The target is GpW protein, of which the sequence below may be only one domain.

Target sequence: MSYTQSELDALRRAFAAGTLRVSYDGRTVEYGSADDLLKRIRTIEREMAAETPTRPPVAGFAGFSRGDR
Starting binder sequence: SKEAVLQYLLGELGFLINFMPNQVKQMRKQGKSEKEIEEAIRPGVRNLVKAIIREAKEQGEDLTDYPDEIKAEIKSRLLAA

Every structure here is modelled, and every verdict on binding is a prediction drawn from a computed score of the modelled interface, not a measurement.

The first candidate carries a single change, P21->M. P21 lies in the binder's helix 1 and has no steady contact with the target; the starting design is the reference. The change is predicted to be beneficial, by a large margin, and the new design becomes the reference. M21 touches the target no more than P21 did, so contacts don't explain the gain. Proline fits poorly inside a helix, so methionine may simply let helix 1 hold its shape better, though that is an inference.

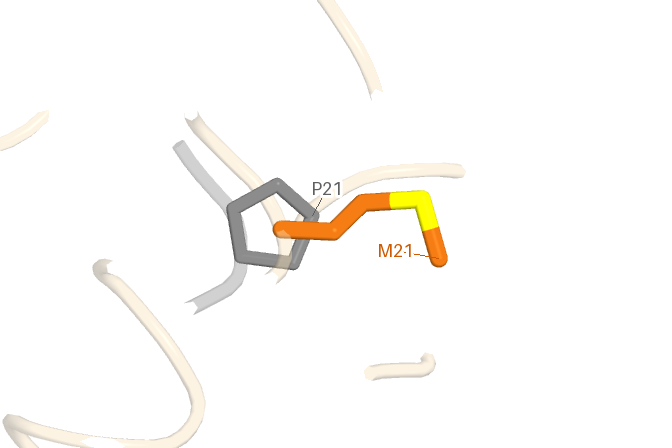
Close-up of P21->M, with the old side chain in gray and the new one in orange; the target would be blue, but none of its residues is close enough to be drawn. Here and below, any dashes link polar atoms that lie close in one sampled model; a bond that most other predictions lack is treated as absent in the text.

The next candidate combines four changes: L13->N, N47->V, A51->V and R54->N. In the reference, L13 on helix 1 rests against the target's L38. The other three sit on helix 2. N47 uses its side chain to hydrogen-bond the backbone of the target's F15 and also lies against F15 and A34, A51 just grazes L38, and R54 forms a salt bridge with D35. Together the changes are predicted to be strongly deleterious, and the reference stays. The model no longer places the binder with any confidence, so there are no new contacts to read. A likely reason is that the set removes a greasy contact, a hydrogen bond and a charge pair all at once, but no single change can be blamed.

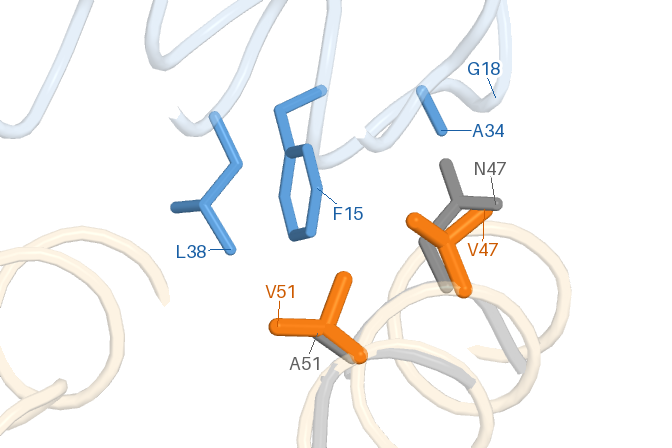
Close-up of N47->V and A51->V, with the variant laid onto the earlier design's pose, near the target's F15, G18, A34 and L38.

Now F15->G, Y66->Q and I74->V are tried together. The binder's F15, on helix 1, lies against the target's E45 in the reference. Y66, in a loop, and I74, on helix 3, have no steady contact with the target. This candidate is predicted to be neutral, so the reference is kept. G15 retains only a faint touch on the target's R12 and E45, while the neighboring L16 now reaches I41. Perhaps the small glycine costs little because a phenylalanine ring has no special partner in a charged glutamate.

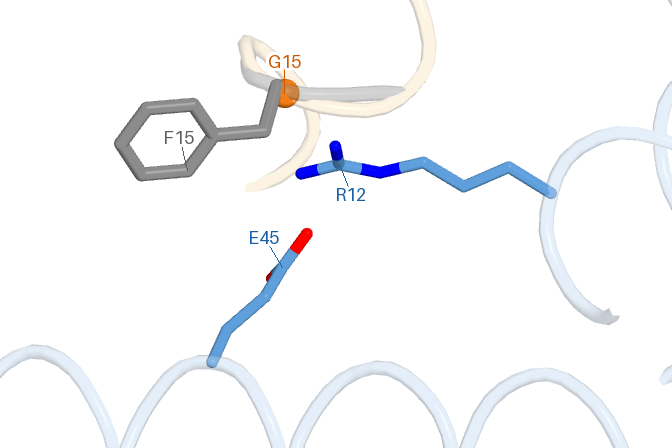
Close-up of F15->G, with the old binder laid onto the new pose, near the target's R12 and E45.

The following candidate brings E12->Q, F15->N and G44->S. E12, on helix 1, forms a salt bridge with the target's R42, and the binder's F15 again lies against E45. G44, on helix 2, pairs backbone to backbone with the target's A16 through a hydrogen bond. The trio is predicted to be deleterious, and the reference does not move. Q12 and N15 make only slight contact. S44 now bonds the backbone of A16 through its side chain and presses on that residue, and M20 gains contact with the target's F15. Losing the charge pair at position 12 may contribute, since neutral glutamine cannot replace it, but the three changes can't be separated.

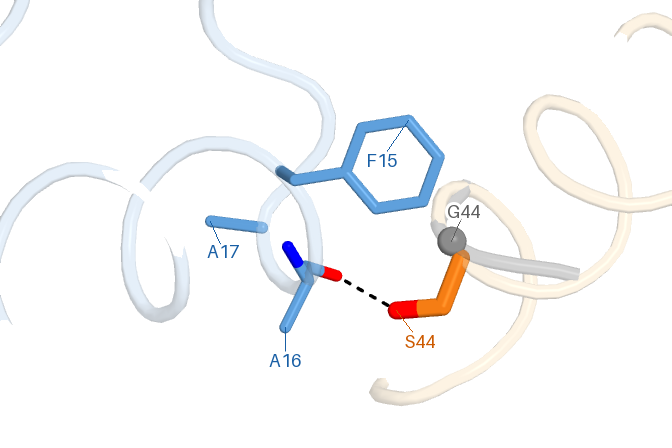
Close-up of G44->S, with the old binder laid onto the new pose, near the target's F15, A16 and A17.

F19->L, A40->L and G44->S come next. F19, on helix 1, covers the target's R12 and R13. A40, on helix 2, grazes A16, and G44 holds its backbone hydrogen bond to A16. This candidate too is predicted to be deleterious, and the reference stands. L19 sits against R12 and A16 instead, L40 finds no steady partner, and S44 has only light contact with F15, A16 and G18. The whole binder also shifts: P43 leaves A17 and N47 loses its hydrogen bond to F15, while the binder's F15 moves to R12, Q23 meets A16 and R54 leans on K39. The lost contacts may outweigh the new ones, but which change causes the shift is unclear.

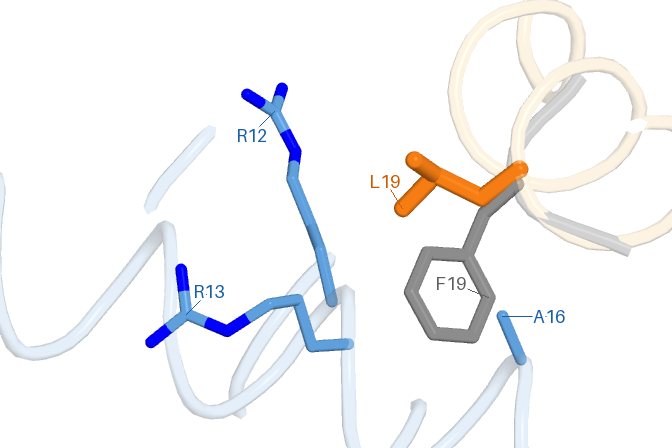
Close-up of F19->L, with the old binder laid onto the new pose, near the target's R12, R13 and A16.

Another trio follows: F15->Y, N47->P and L48->F. The binder's F15 lies against E45, N47 bonds the backbone of the target's F15 and touches F15 and A34, and L48, also on helix 2, rests on that same F15. The prediction is again deleterious, leaving the reference unchanged. Y15, P47 and F48 all keep their neighbors, but the hydrogen bond from position 47 is gone and P43 no longer meets A17. Proline's side chain has no polar group to make that bond, which probably hurts, although the trio doesn't isolate it.

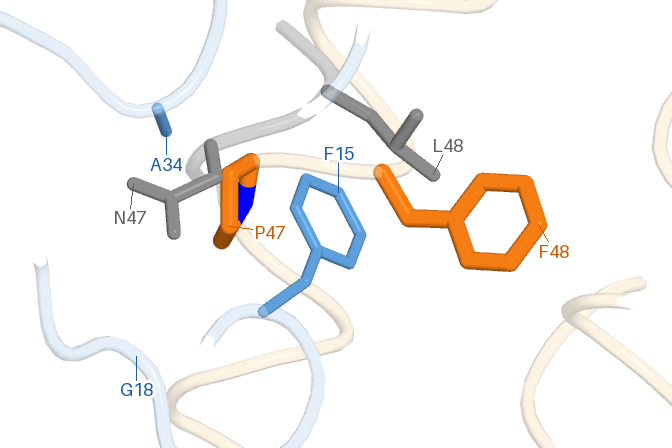
Close-up of N47->P and L48->F near the target's F15, G18 and A34.

Three helix 1 positions change at once in the next candidate: E12->Y, F19->E and Q23->W. E12 has its salt bridge with the target's R42, F19 covers R12 and R13, and Q23 brushes R13 and A16. The set is predicted to be deleterious, and heavily so; the reference remains. Yet the new contacts look plausible. Y12 hydrogen-bonds and covers R42, E19 forms a salt bridge with R13 while touching R12, and W23 lies on A16 and A17. The binder's F15 swaps E45 for R12, and P43 loses A17. These contacts don't account for so large a drop, a reminder that a new charge pair is no guarantee of a better predicted interface.

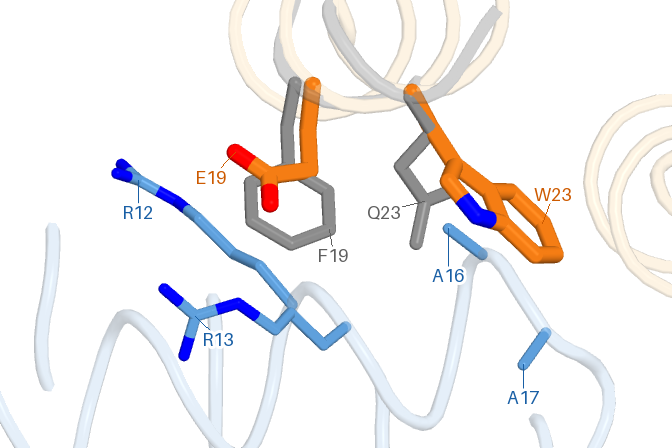
Close-up of F19->E and Q23->W, with the old binder laid onto the new pose, near the target's R12, R13, A16 and A17.

F15->Y returns, now alongside A40->E and R54->K. The binder's F15 touches E45, A40 grazes A16, and R54 has its salt bridge with D35. This time the prediction is neutral, and the reference is retained. Y15 keeps E45, E40 has no steady contact, and K54 still lies against D35, though without a salt bridge in the model. Lysine keeps the positive charge that suits an acidic partner, which may be why the swap is tolerated here.

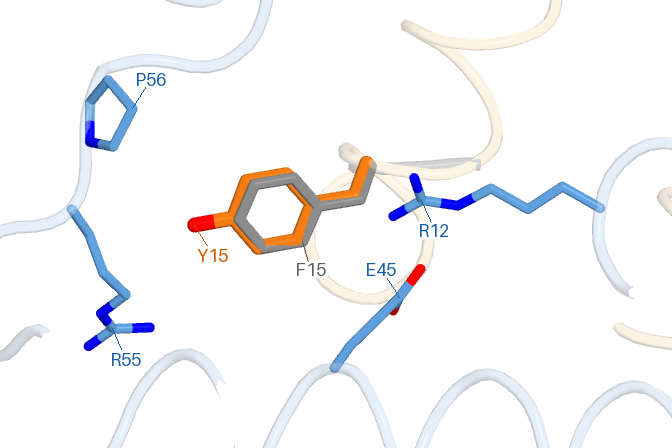
Close-up of F15->Y, with the old binder laid onto the new pose, near the target's R12, E45, R55 and P56.

F15->G also comes back, joined by K25->R on helix 1 and L78->I on helix 3. The binder's F15 lies against E45, while K25 and L78 have no steady contact with the target. The candidate is predicted to be beneficial, and it becomes the reference. G15 again makes only faint contact with R12 and E45, L16 again gains I41, and R25 and I78 stay clear of the target. The same contacts appeared when F15->G was part of a neutral trio, so they don't explain the gain, and the credit can't be assigned.

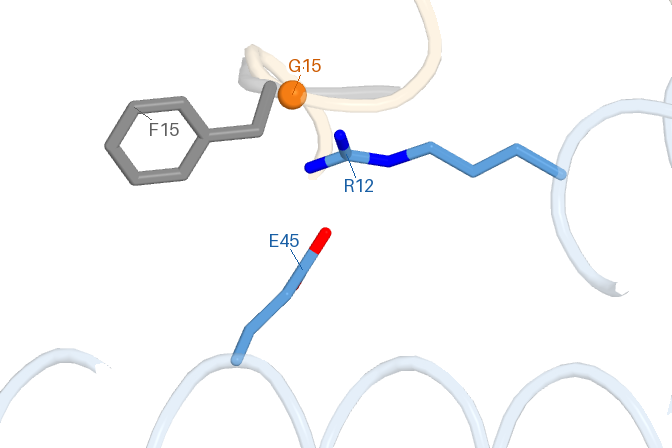
Close-up of F15->G near the target's R12 and E45.

A single change is next, M27->L, on helix 1 at a position with no steady target contact. It is predicted to be neutral, and the reference holds. L27 doesn't meet the target either. One greasy side chain of similar size replaces another, so little difference is to be expected.

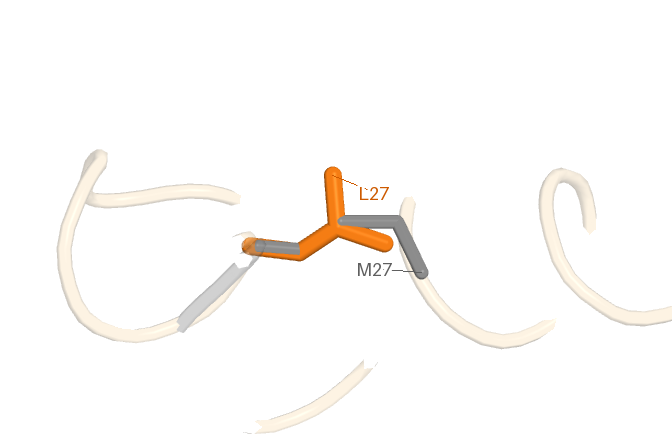
Close-up of M27->L, with no target residue close enough to be drawn.

K50->N, Y66->Q and P67->A are then combined. K50 is on helix 2, Y66 in a loop and P67 on helix 3, and none has steady contact with the target. The trio is predicted to be beneficial, and it is carried forward as the reference. None of the new residues reaches the target, so the interface offers no explanation, and nothing shows which change matters.

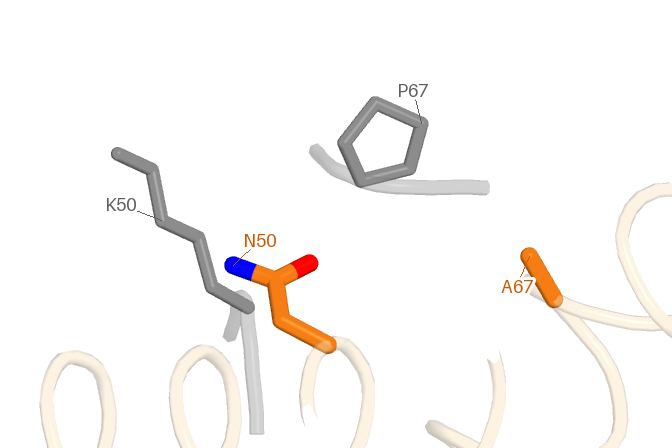
Close-up of K50->N and P67->A, with no target residue close enough to be drawn.

The next candidate reverses a charge with R42->E. This is the binder's own R42, on helix 2, not the target's R42, and it has no steady contact across the interface. The change is predicted to be neutral, so the reference stays. E42 makes no steady contact either, and with no partner nearby, the sign of the charge seems to matter little.

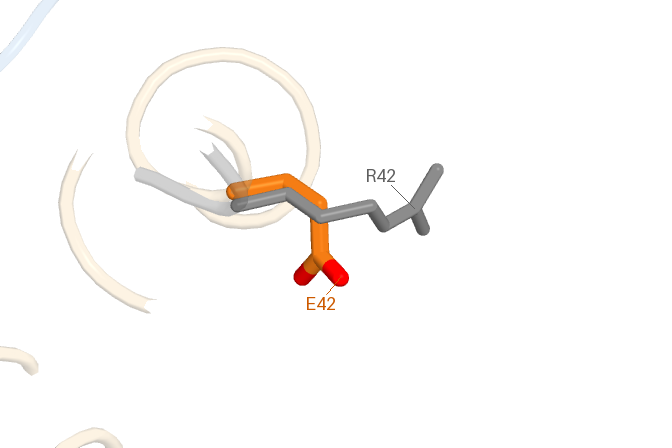
Close-up of the binder's R42->E, with no target residue close enough to be drawn.

P43->H is tested alone. P43, on helix 2, rests on the target's A17. The change is predicted to be deleterious, and the reference is kept. H43 touches both A17 and G18, so it gains a neighbor without gaining in the prediction. A plausible reason is that a larger, more polar ring suits these small residues less well than compact proline.

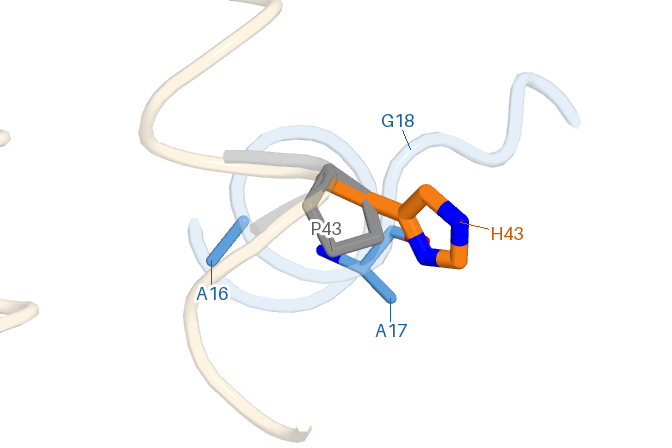
Close-up of P43->H near the target's A16, A17 and G18.

Another lone change is A40->Y. A40, on helix 2, only grazes the target's A16. The prediction is neutral, and the reference is unchanged. Y40 has no steady contact, so its aromatic ring probably adds nothing because it finds no partner.

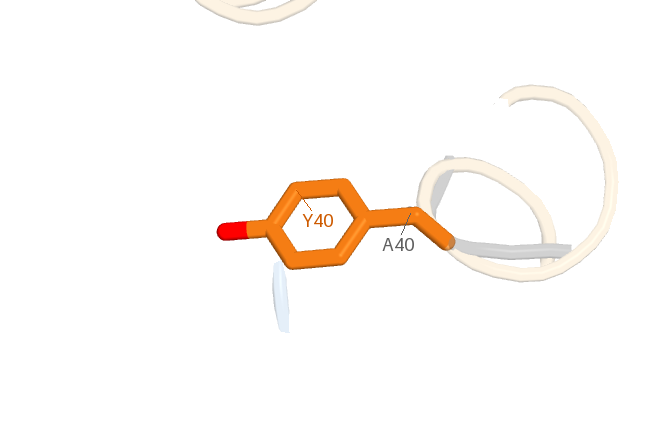
Close-up of A40->Y, with no target residue close enough to be drawn.

Four changes follow: E12->Q, E55->H, K71->R and I74->V. E12 now only grazes the target's R42 and E45. E55, on helix 2, forms a salt bridge with R42 but also sits near D35, which carries the same negative charge. K71 and I74, on helix 3, have no steady contact. Together they are predicted to be beneficial, and this design becomes the reference. Q12 lies against R42 and hydrogen-bonds it through its own backbone, H55 hydrogen-bonds D35, and positions 71 and 74 remain away from the target. Removing a negative charge beside D35 may help, but the four changes are not separated.

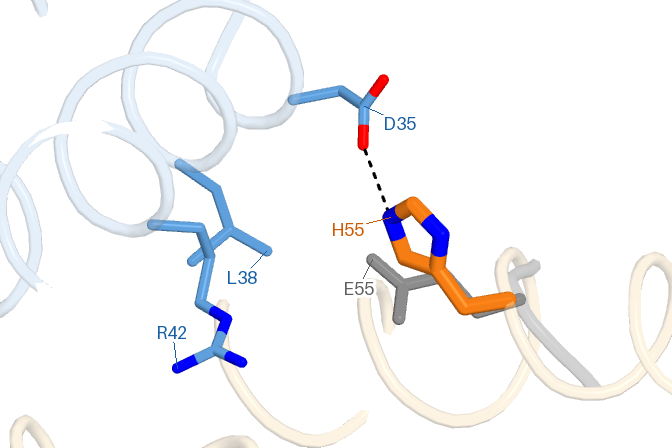
Close-up of E55->H near the target's D35, L38 and R42.

L16->Y, F19->G and R54->K are tried next. L16, on helix 1, touches the target's R12, F15 and I41, F19 covers R12 and R13, and R54 pairs with D35. The trio is predicted to be deleterious by a wide margin, so the reference stays. The model finds no placement it can trust. Since R54->K was tolerated in an earlier trio, suspicion falls more on the loss of leucine and phenylalanine, but this remains an inference.

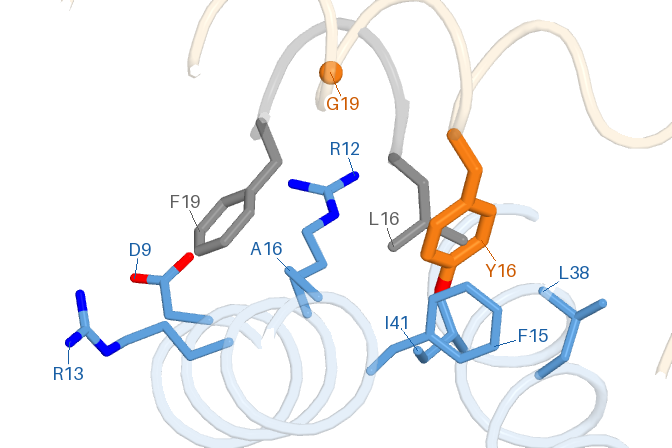
Close-up of L16->Y and F19->G near the target's D9, R12, R13, F15, A16, L38 and I41.

One more candidate joins L13->R, G15->A, L16->H and R54->I. L13 meets the target's L38, G15 makes faint contact with R12 and E45, L16 touches R12, F15 and I41, and R54 pairs with D35. The set is predicted to be strongly deleterious, and the reference is not replaced. Again no trustworthy placement emerges. Polar side chains replace two greasy ones while a greasy one replaces the charge facing D35, a likely mismatch on both counts.

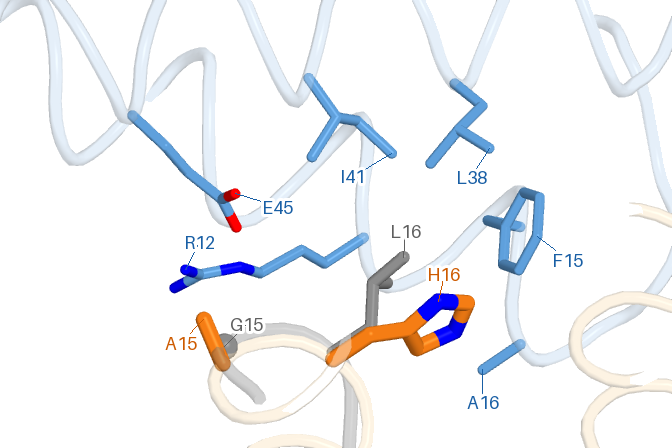
Close-up of L16->H and G15->A, with the variant laid onto the earlier design's pose, near the target's R12, F15, A16, L38, I41 and E45.

The overall best is therefore the design that gained Q12, H55, R71 and V74, predicted to be far better than the start.

Final binder sequence: SKEAVLQYLLGQLGGLINFMMNQVRQMRKQGKSEKEIEEAIRPGVRNLVNAIIRHAKEQGEDLTDQADEIRAEVKSRILAA

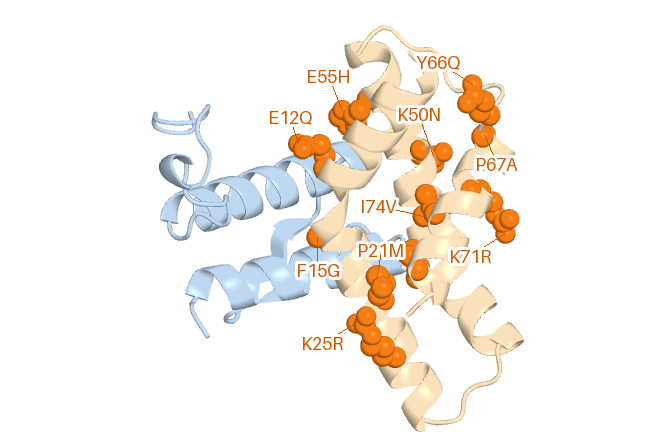
The whole final complex, with the target in pale blue, the binder in pale orange, and side chains that differ from the start as orange spheres.

What does this target want from a binder? On helix 1, the predictions favor greasy side chains at L13, L16 and M20, facing the target's L38, the R12, F15 and I41 group, and A16. They also favor an aromatic F19 over R12 and R13. Polar replacements at 13 and 16, and every replacement at 19, appear only in losing combinations, so the case for keeping these residues is suggestive rather than proven. Position 15 needs no large side chain: glycine is carried in the best design.

On helix 2, compact P43 is favored beside A17, and its swap to histidine was tested alone. G44 offers a backbone hydrogen bond to A16, N47 a side-chain hydrogen bond to the backbone of F15, and L48 a greasy contact with F15; changes at all three appear only in losing sets. Near D35, a positive charge at 54 and a hydrogen-bonding H55 look suitable, while an extra negative charge is best avoided. Position 12 depends on its surroundings, since glutamine appears in both a losing and a winning set.

Finally, the large predicted gain from P21->M, tested alone and away from the target, suggests looking beyond the contact surface too.